The target is the long-chain acyl-CoA thioesterase FadM from Planctomycetota.

Target sequence: MNAGADRDDRKLPLGQLATSELLKGFPVVIDWPVQWGDQDALGHVNNTVYFRWCESARVAYLQRLGLAAWLNPTVLGPILAQIECNYKRQLHFPDSVLIGTRITRLGKTSLSMEHAIVSNAQNAIVAESSSVIVVFNYQTQRPALIPNEVRTAIEGLEGRMLADN

Starting minibinder sequence: MEEQLKMRKVLVKFLKEELPEEEYQKYKGKGKKMVEAMAKGDEEEAMKYYLEIAERAVEVAIALD

The two are predicted to dock like this:
């Protein structure tokens, strides 16, 4: 009988369950450590770190859609702009974050994406971000329609219809 | 930043095709400033210029939608 067995078959602590509930409605969630070096001279996590976390979360979303090829596009791939980021609480080492990602709108060639970043230590949302992604054909150098299979995959992952947004 | 450097070329070329010449030159200039910032190791400044270009490109692309 192994004295450390409860670490291996880990039951979620109550705080982790509560933190996970803050990301209800986000079909893709990743976790990421806050590193000591992520902090700036003011003693809290630099805003550029939040951008990189959202980038990682967006990659995870694309991978869940089977769109890993879009990370190095030859024909279709994304153009991204970050439209808004709302920083609600400061972060400090030591901590870890959960980053939830969801799609909230599907247009003809564009979609809207949201991120929520949760501090495990604070049990709270510390930042929210929104962005627009345009599907782009790198051969023609013009926007392209979101492929129907991608629309279907997104709606399947989100568990709802998003068409005509 | 290497991905953003490649992408900024694509975005500026797209804007050249869609914007009036005067406005295009503004974004061509921002692309040049991004490259200059990276040469100095200033990733924060480079990201700022990249995002200005990307936001305009997305605005234009949505308007074509």
């Amino acid at each position: 009988m192994n004295a450390g067995a409860d670490r291996d078959d880990r039951k979620l602590p109550l705080g982790q369950l509560a933190t996970s509930e803050l990301l209800k409605g986000f079909p893709v969630v990743i976790d990421w450590p806050v590193q000591w070096g992520d902090q700036d001279a003011l003693g809290h996590v630099n805003n550029t770190v939040y951008f990189r976390w959202c980038e990682s979360a967006r990659v995870a979303y694309l991978q869940r859609l089977g769109l890993a090829a879009w990370l190095n596009p030859t024909v279709l791939g994304p153009i991204l702009a970050q439209i808004e980021c709302n920083y609600k609480r400061q972060l400090h080492f030591p901590d870890s974050v959960l980053i939830g990602t969801r799609i909230t709108r599907l247009g003809k060639t564009s979609l809207s994406m949201e991120h929520a970043i949760v501090s495990n230590a604070q049990n709270a949302i510390v930042a929210e971000s929104s962005s627009v992604i345009v599907v782009f054909n790198y051969q023609t150098q013009r926007p392209a329609l979101i492929p129907n299979e991608v629309r279907t995959a997104i709606e399947g992952l989100e568990g709802r219809m998003l068409a005509d947004n | 930043m290497e991905e953003q450097l490649k992408m900024r070329k694509v975005l500026v070329k797209f804007l050249k095709e869609e914007l009036p010449e005067e406005e295009y030159q503004k974004y061509k200039g921002k692309g040049k400033k991004m490259v200059e910032a990276m040469a100095k190791g200033d990733e924060e400044e480079a990201m700022k210029y990249y995002l200005e270009i990307a936001e305009r490109a997305v605005e234009v692309a949505i308007a074509l939608d």

All structures here are predicted, and every binding outcome is computed from their interfaces rather than measured.

## Candidate 1: A54H

A54H is predicted to weaken binding relative to the starting design, which serves as the initial reference. Binder A54, in helix 3, only grazes target L80 and A81. With histidine there, the binder cannot be placed reliably on the target, possibly because the site has little room for a ring. Alanine is retained.

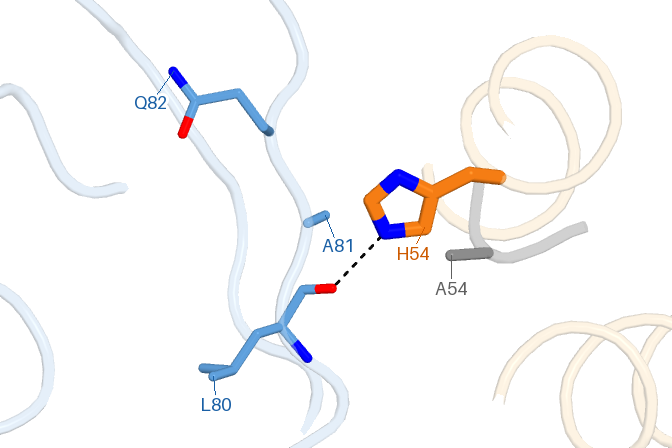
A54H beside target L80, A81 and Q82, with the old side chain in gray, the new one in orange and target residues in blue. In every panel, a dashed line is a polar contact in that particular model; the description keeps to bonds found in a majority of the models.

## Candidate 2: A61V/D65Q

The paired change A61V/D65Q is computed to be unfavorable. In the reference, A61 in helix 3 rests against target V134 and P143, while the binder's terminal D65 lies against target K108 and hydrogen-bonds to T109, including its backbone. The candidate has no dependable binding mode and is dropped. Added bulk at 61, altered polar chemistry at 65, or both could be responsible.

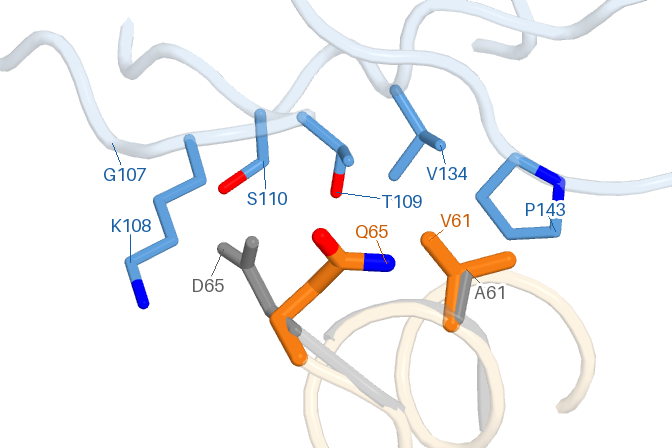
A61V/D65Q overlaid on the reference pose, with target K108, T109, V134 and P143.

## Candidate 3: A54Y

A54Y is expected to reduce affinity. A large aromatic side chain replaces the methyl group that skims target L80 and A81, and the binder's placement becomes uncertain. As with histidine, crowding against this target strand is a plausible cause. The reference stands.

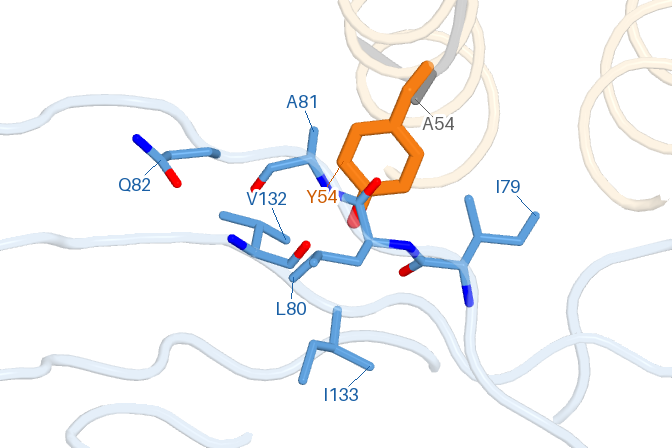
A54Y superimposed on the reference pose near target I79, L80, A81 and Q82.

## Candidate 4: F14M

F14M leaves predicted binding about the same. Binder F14, in helix 1, contacts target F136 and P143, whereas methionine keeps only P143. The hydrogen bond from binder Q4 to target E55 and the contact of binder L11 with target I79 also disappear. The contacts do not explain why these losses cost so little, although a flexible nonpolar chain may be an adequate substitute here. F14 stays.

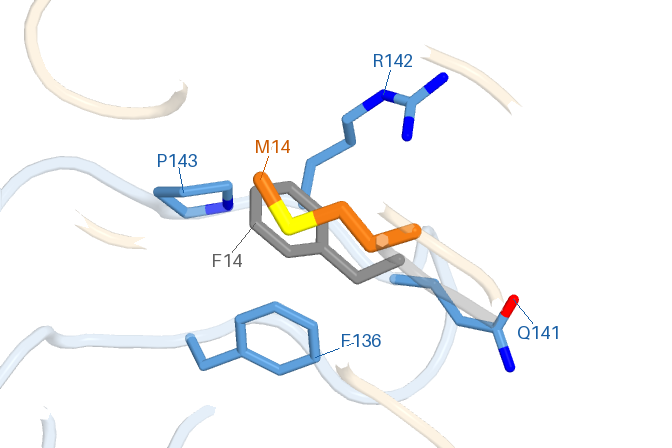
F14M with target F136, Q141, R142 and P143.

## Candidate 5: A61E

In helix 3, A61E is predicted to impair binding. Alanine sits against the nonpolar target residues V134 and P143, and no reliable complex emerges with glutamate. A longer, charged side chain probably fits poorly there, since burying a carboxylate means stripping away its water. The change is discarded.

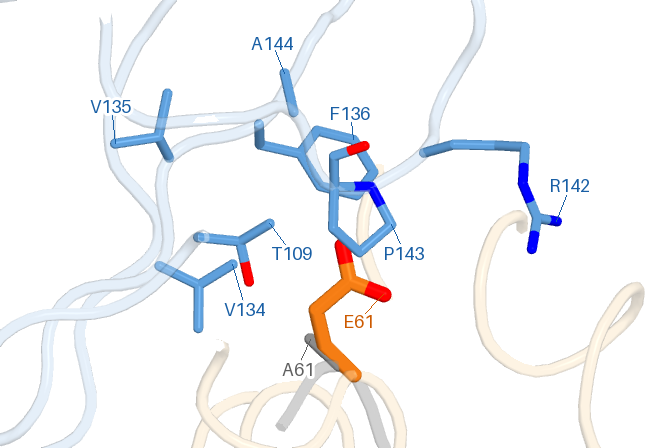
A61E laid onto the reference pose, with target V134, F136, R142 and P143.

## Candidate 6: F14Q

F14Q is expected to hurt binding and is not kept. Once glutamine replaces the ring that meets target F136 and P143, the binder has no well-defined position. Glutamine is similar in size to the tolerated methionine, which suggests that its polar amide is the difficulty on this hydrophobic patch.

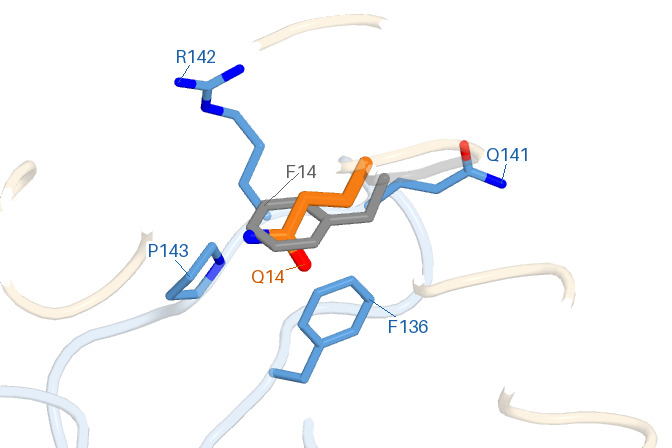
F14Q beside target F136, Q141, R142 and P143.

## Candidate 7: M7N

M7N is predicted to improve binding. In helix 1, methionine leans on target Y138; asparagine preserves that contact, adds a hydrogen bond to Y138 and also meets target I79. Nearby, binder V10 gains contacts with target I79 and Q141, and binder L11 with target F136, although binder Q4 loses its hydrogen bond to target E55.

The shorter, polar side chain may both anchor the helix and let its neighbors settle more closely. This candidate becomes the reference.

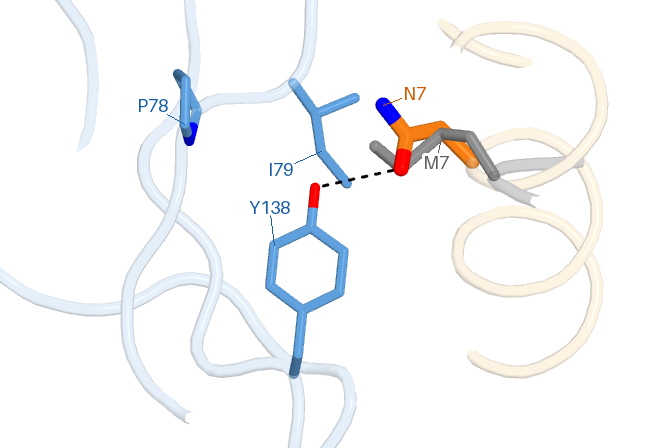
M7N with target P78, I79 and Y138.

## Candidate 8: E18W

Against the reference now carrying N7, E18W is computed to be unfavorable. Binder E18, in helix 1, forms a salt bridge with target R142. Tryptophan cannot supply that charge pairing, and the candidate lacks a trustworthy docked arrangement. Lost charge and added bulk may each contribute, and glutamate is retained.

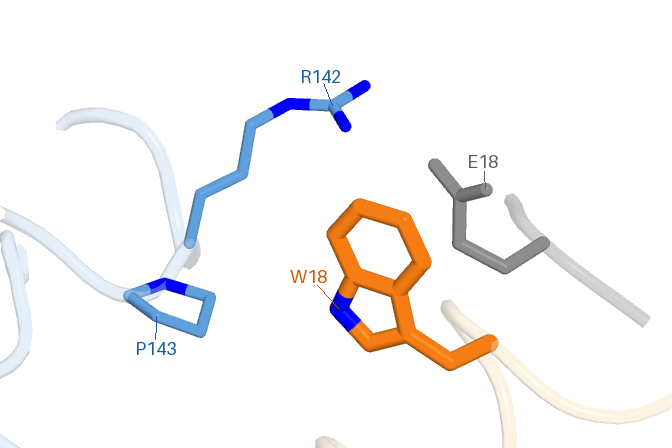
E18W near target R142 and P143.

## Candidate 9: K9E/V10M

K9E/V10M is expected to enhance affinity substantially. Both positions lie in helix 1, but neither lysine nor glutamate at 9 makes a persistent target contact. M10 touches the same target residues as valine did: I79, F136, Y138 and Q141.

Relative to the reference, binder V58, A61 and I62 gain contacts with target V132, V134 and S110, respectively, and binder E3 no longer lies near the like-charged target E55. Binder Y50 loses a hydrogen bond to the target L80 backbone, and binder L51 leaves target I83. The longer methionine plausibly fills its site better, but its effect cannot be separated from that of K9E. Both changes enter the reference.

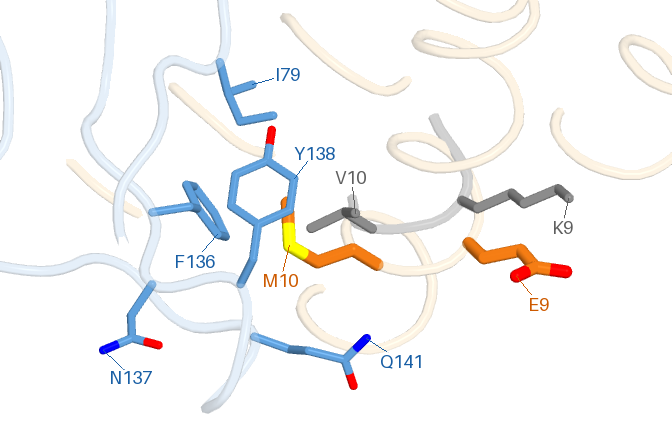
K9E/V10M with target I79, F136, Y138 and Q141.

## Candidate 10: M10A

M10A is predicted to weaken binding sharply. Alanine retains target F136 but loses I79, Y138 and Q141, and the binder shifts. Binder L11 separates from target F136, and binder I62 from target S110. Binder M47 and A54 pick up target F51 and A81, respectively, while binder E3 again approaches the negative target E55.

Because E9 is unchanged, this comparison supports a role for the reach of methionine in seating the binder. M10 is kept.

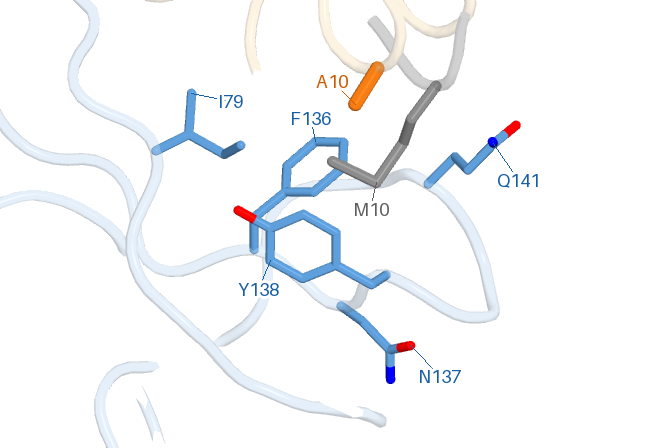
M10A among target I79, F136, Y138 and Q141.

## Candidate 11: F14L

F14L is computed to be strongly unfavorable. In the current reference, F14 contacts target F136, R142 and P143, whereas leucine reaches only F136. Binder I62 and D65 also lose their packing against target S110 and T109, respectively. Hydrophobicity alone appears insufficient: branched leucine may lack the reach of phenylalanine, or of the methionine tolerated in the starting design. The reference is unchanged.

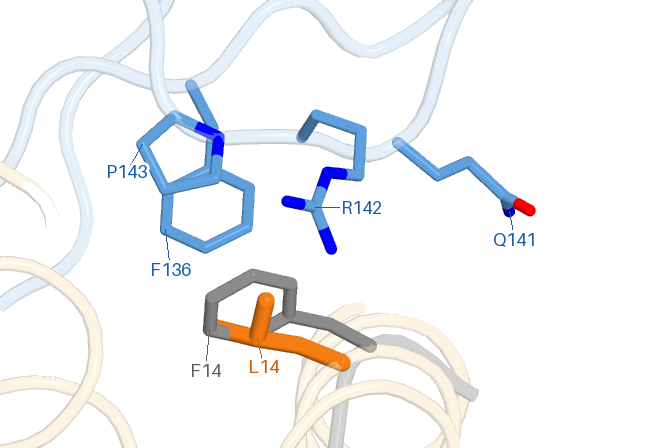
F14L alongside target F136, Q141, R142 and P143.

## Candidate 12: M10L/I62V

Together, the changes M10L/I62V are expected to reduce affinity markedly. Binder L10 keeps target F136, Y138 and Q141 but misses I79. In helix 3, V62 gives up isoleucine's contact with target S110 and finds no lasting partner. New contacts of binder K13 with target Q141 and binder A54 with target A81 do not compensate. Shorter reach at either position could explain the result, and neither change is adopted.

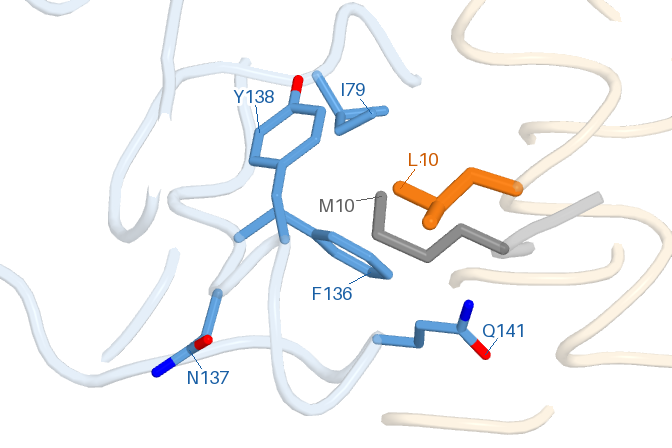
M10L with target I79, F136, Y138 and Q141.

## Candidate 13: E55I

Changing the binder by E55I is predicted to impair binding. This helix 3 glutamate only brushes target A81, while isoleucine packs against it, so the contacts do not account for the outcome. One possibility is that a partly exposed helical position suits glutamate better than a branched hydrophobic residue. Binder E55 remains.

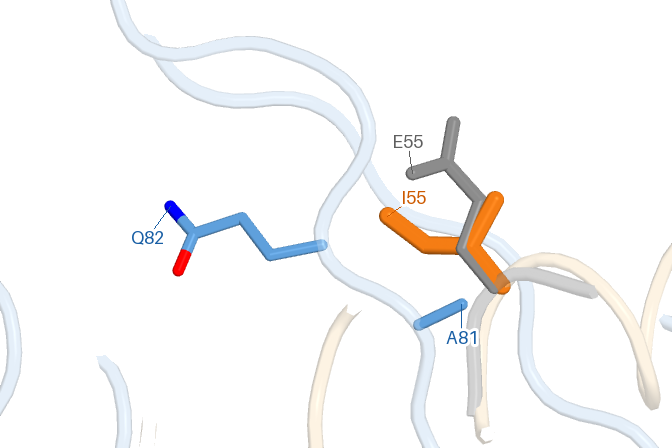
Binder change E55I next to target A81 and Q82.

## Candidate 14: A54I/I62F

A54I/I62F is expected to hurt binding considerably. In the reference, binder A54 lightly touches target L80 and A81, and binder I62 meets target S110. Enlarging both leaves the complex without a reliable arrangement. Helix 3 may no longer fit against the target strands, though neither change can be blamed individually. The pair is set aside.

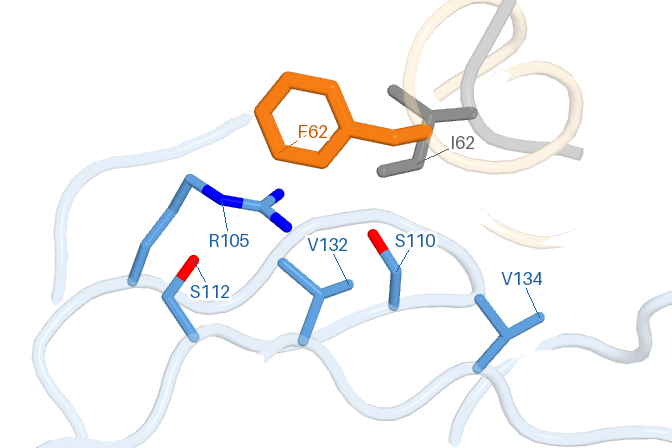
I62F with target R105, S110, S112, V132 and V134.

## Candidate 15: A54P

A54P is computed to be highly unfavorable. Alanine's marginal contact with target L80 and A81 gives way to an uncertain placement of the whole binder. Proline lacks the backbone amide hydrogen used in helical hydrogen bonding, so it may distort helix 3. Alanine, which is both small and helix-favoring, stays in the reference.

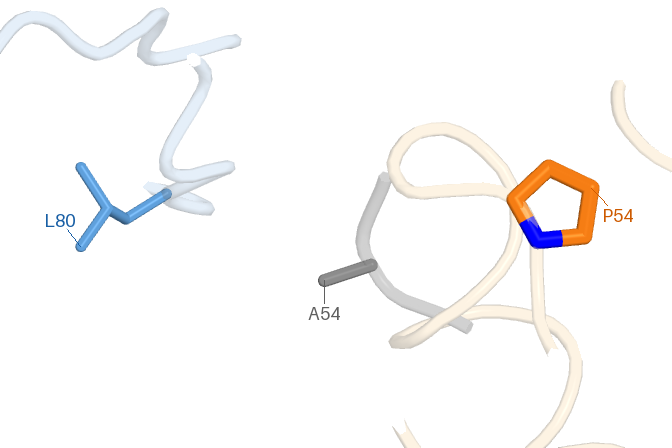
A54P overlaid on the reference pose beside target L80.

## Candidate 16: A61S

A61S is predicted to weaken binding greatly. Serine keeps alanine's contacts with target V134 and P143, and binder L51 gains target I83, but binder N7 loses its hydrogen bond to target Y138. The local contacts do not explain so large an effect. As with glutamate at this position, a polar group may be costly against a nonpolar surface. A61 is retained.

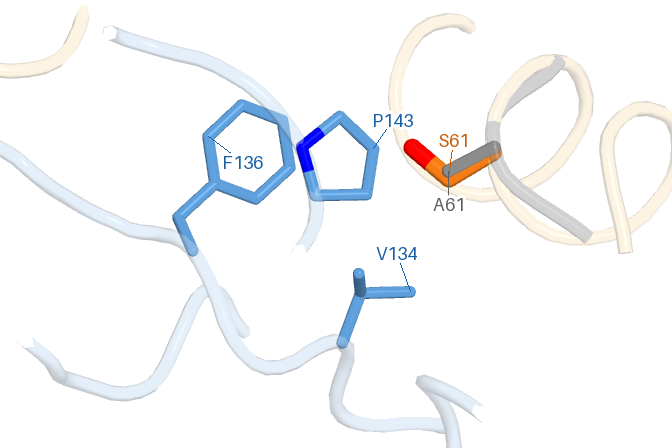
A61S with target V134, F136 and P143.

## Candidate 17: F14W

F14W is expected to reduce affinity. Tryptophan contacts target F136, R142 and P143, just as phenylalanine does. However, binder E18 loses its salt bridge to target R142, and binder I62 parts from target S110. The larger ring seems to cover the patch at the expense of other interactions, and it is not carried forward.

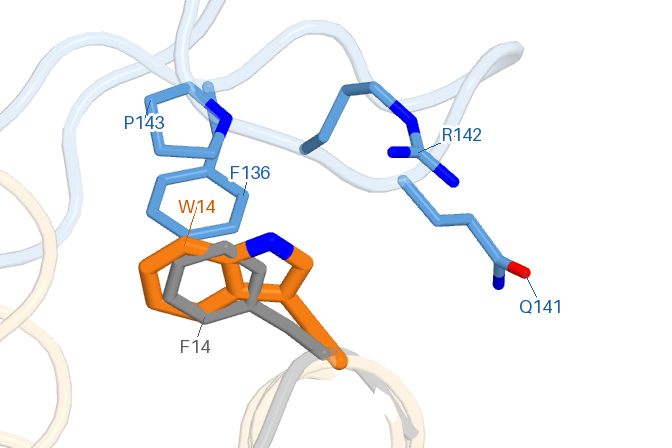
F14W beside target F136, Q141, R142 and P143.

## Candidate 18: F14D

F14D is predicted to impair binding severely. Aspartate removes the ring that spans target F136, R142 and P143, and no convincing bound arrangement remains. Despite the nearby target arginine, a short, charged side chain is probably a poor match for the nonpolar surfaces of F136 and P143. The reference keeps phenylalanine.

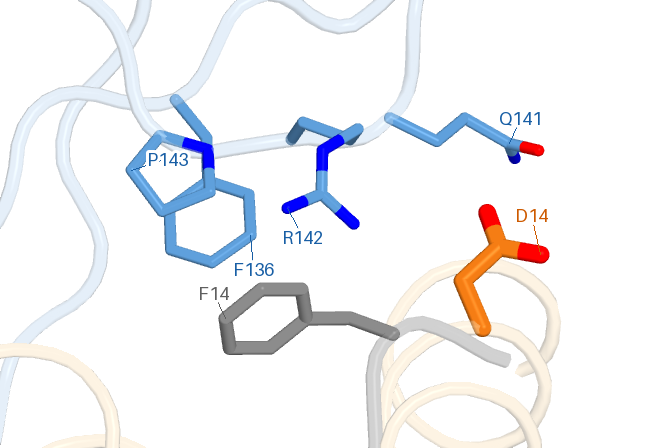
F14D superimposed on the reference pose, with target F136, Q141, R142 and P143.

## Candidate 19: E3Q

E3Q is predicted to strengthen binding. Near the start of helix 1, glutamate makes only glancing contact with target L71, whereas glutamine rests against P73 in a target loop. A neutral amide may be easier to accommodate beside these nonpolar residues. Relief of repulsion from target E55 is a less likely explanation, since that close approach is already absent in the reference. The change is adopted.

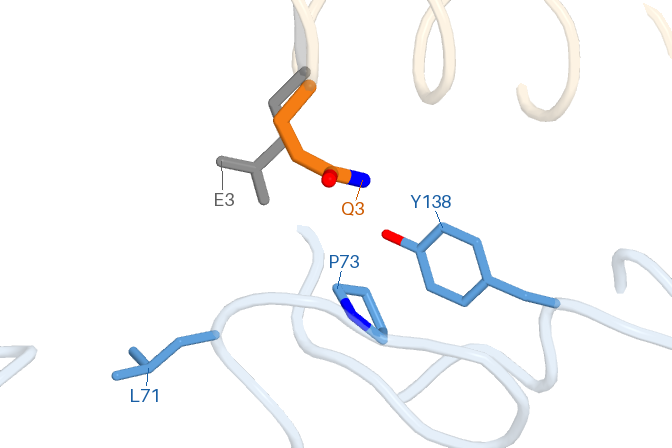
E3Q with target L71, P73 and Y138.

## Final design and target preferences

The best design overall carries E3Q/M7N/K9E/V10M. It has a confidently modeled interface and is predicted to bind much more strongly than the starting design.

Final sequence: MEQQLKNREMLVKFLKEELPEEEYQKYKGKGKKMVEAMAKGDEEEAMKYYLEIAERAVEVAIALD

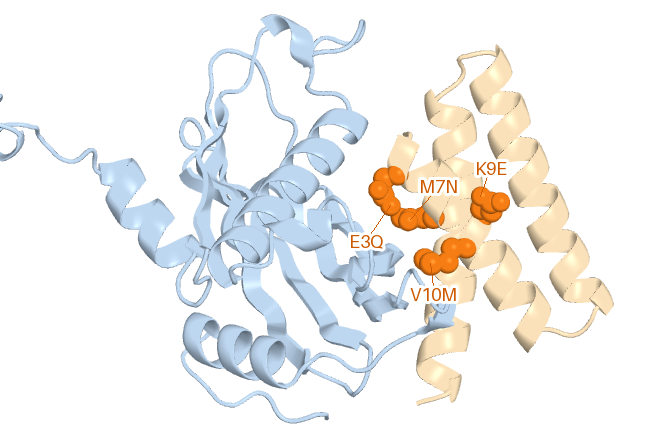
The whole final complex, with the target in pale blue, the binder in pale orange and side chains that differ from the start as orange spheres.

The predictions favor a binder that covers the largely nonpolar surface of target I79, A81, V132, V134, F136 and P143 with closely sized side chains from helices 1 and 3. On helix 1, they favor a long, flexible methionine at 10, reaching target I79, F136, Y138 and Q141, with L11 packing alongside. Phenylalanine suits position 14, against target F136, R142 and P143; methionine is comparable in the starting design, the only setting in which it is tested. Polar binder residues border this core: neutral Q3 meets target P73, N7 hydrogen-bonds to target Y138, and acidic E17 and E18 pair with target R142.

On helix 3, the predictions favor alanine at 54 and 61 and glutamate over isoleucine at 55. Binder V58 covers target A81, V132 and V134, binder I62 meets target S110 and V134, and the terminal D65 hydrogen-bonds to target T109. None of V58, I62 or D65 is varied alone, so their individual requirements are less certain.

The changes computed to be unfavorable, and so best avoided, are rings or proline at binder position 54, polar groups at 61, truncation to alanine at 10 and tryptophan in place of the salt-bridging E18. At 14, the predictions disfavor polar or acidic side chains, and also leucine and tryptophan, which suggests that this target needs a match in shape as well as hydrophobicity.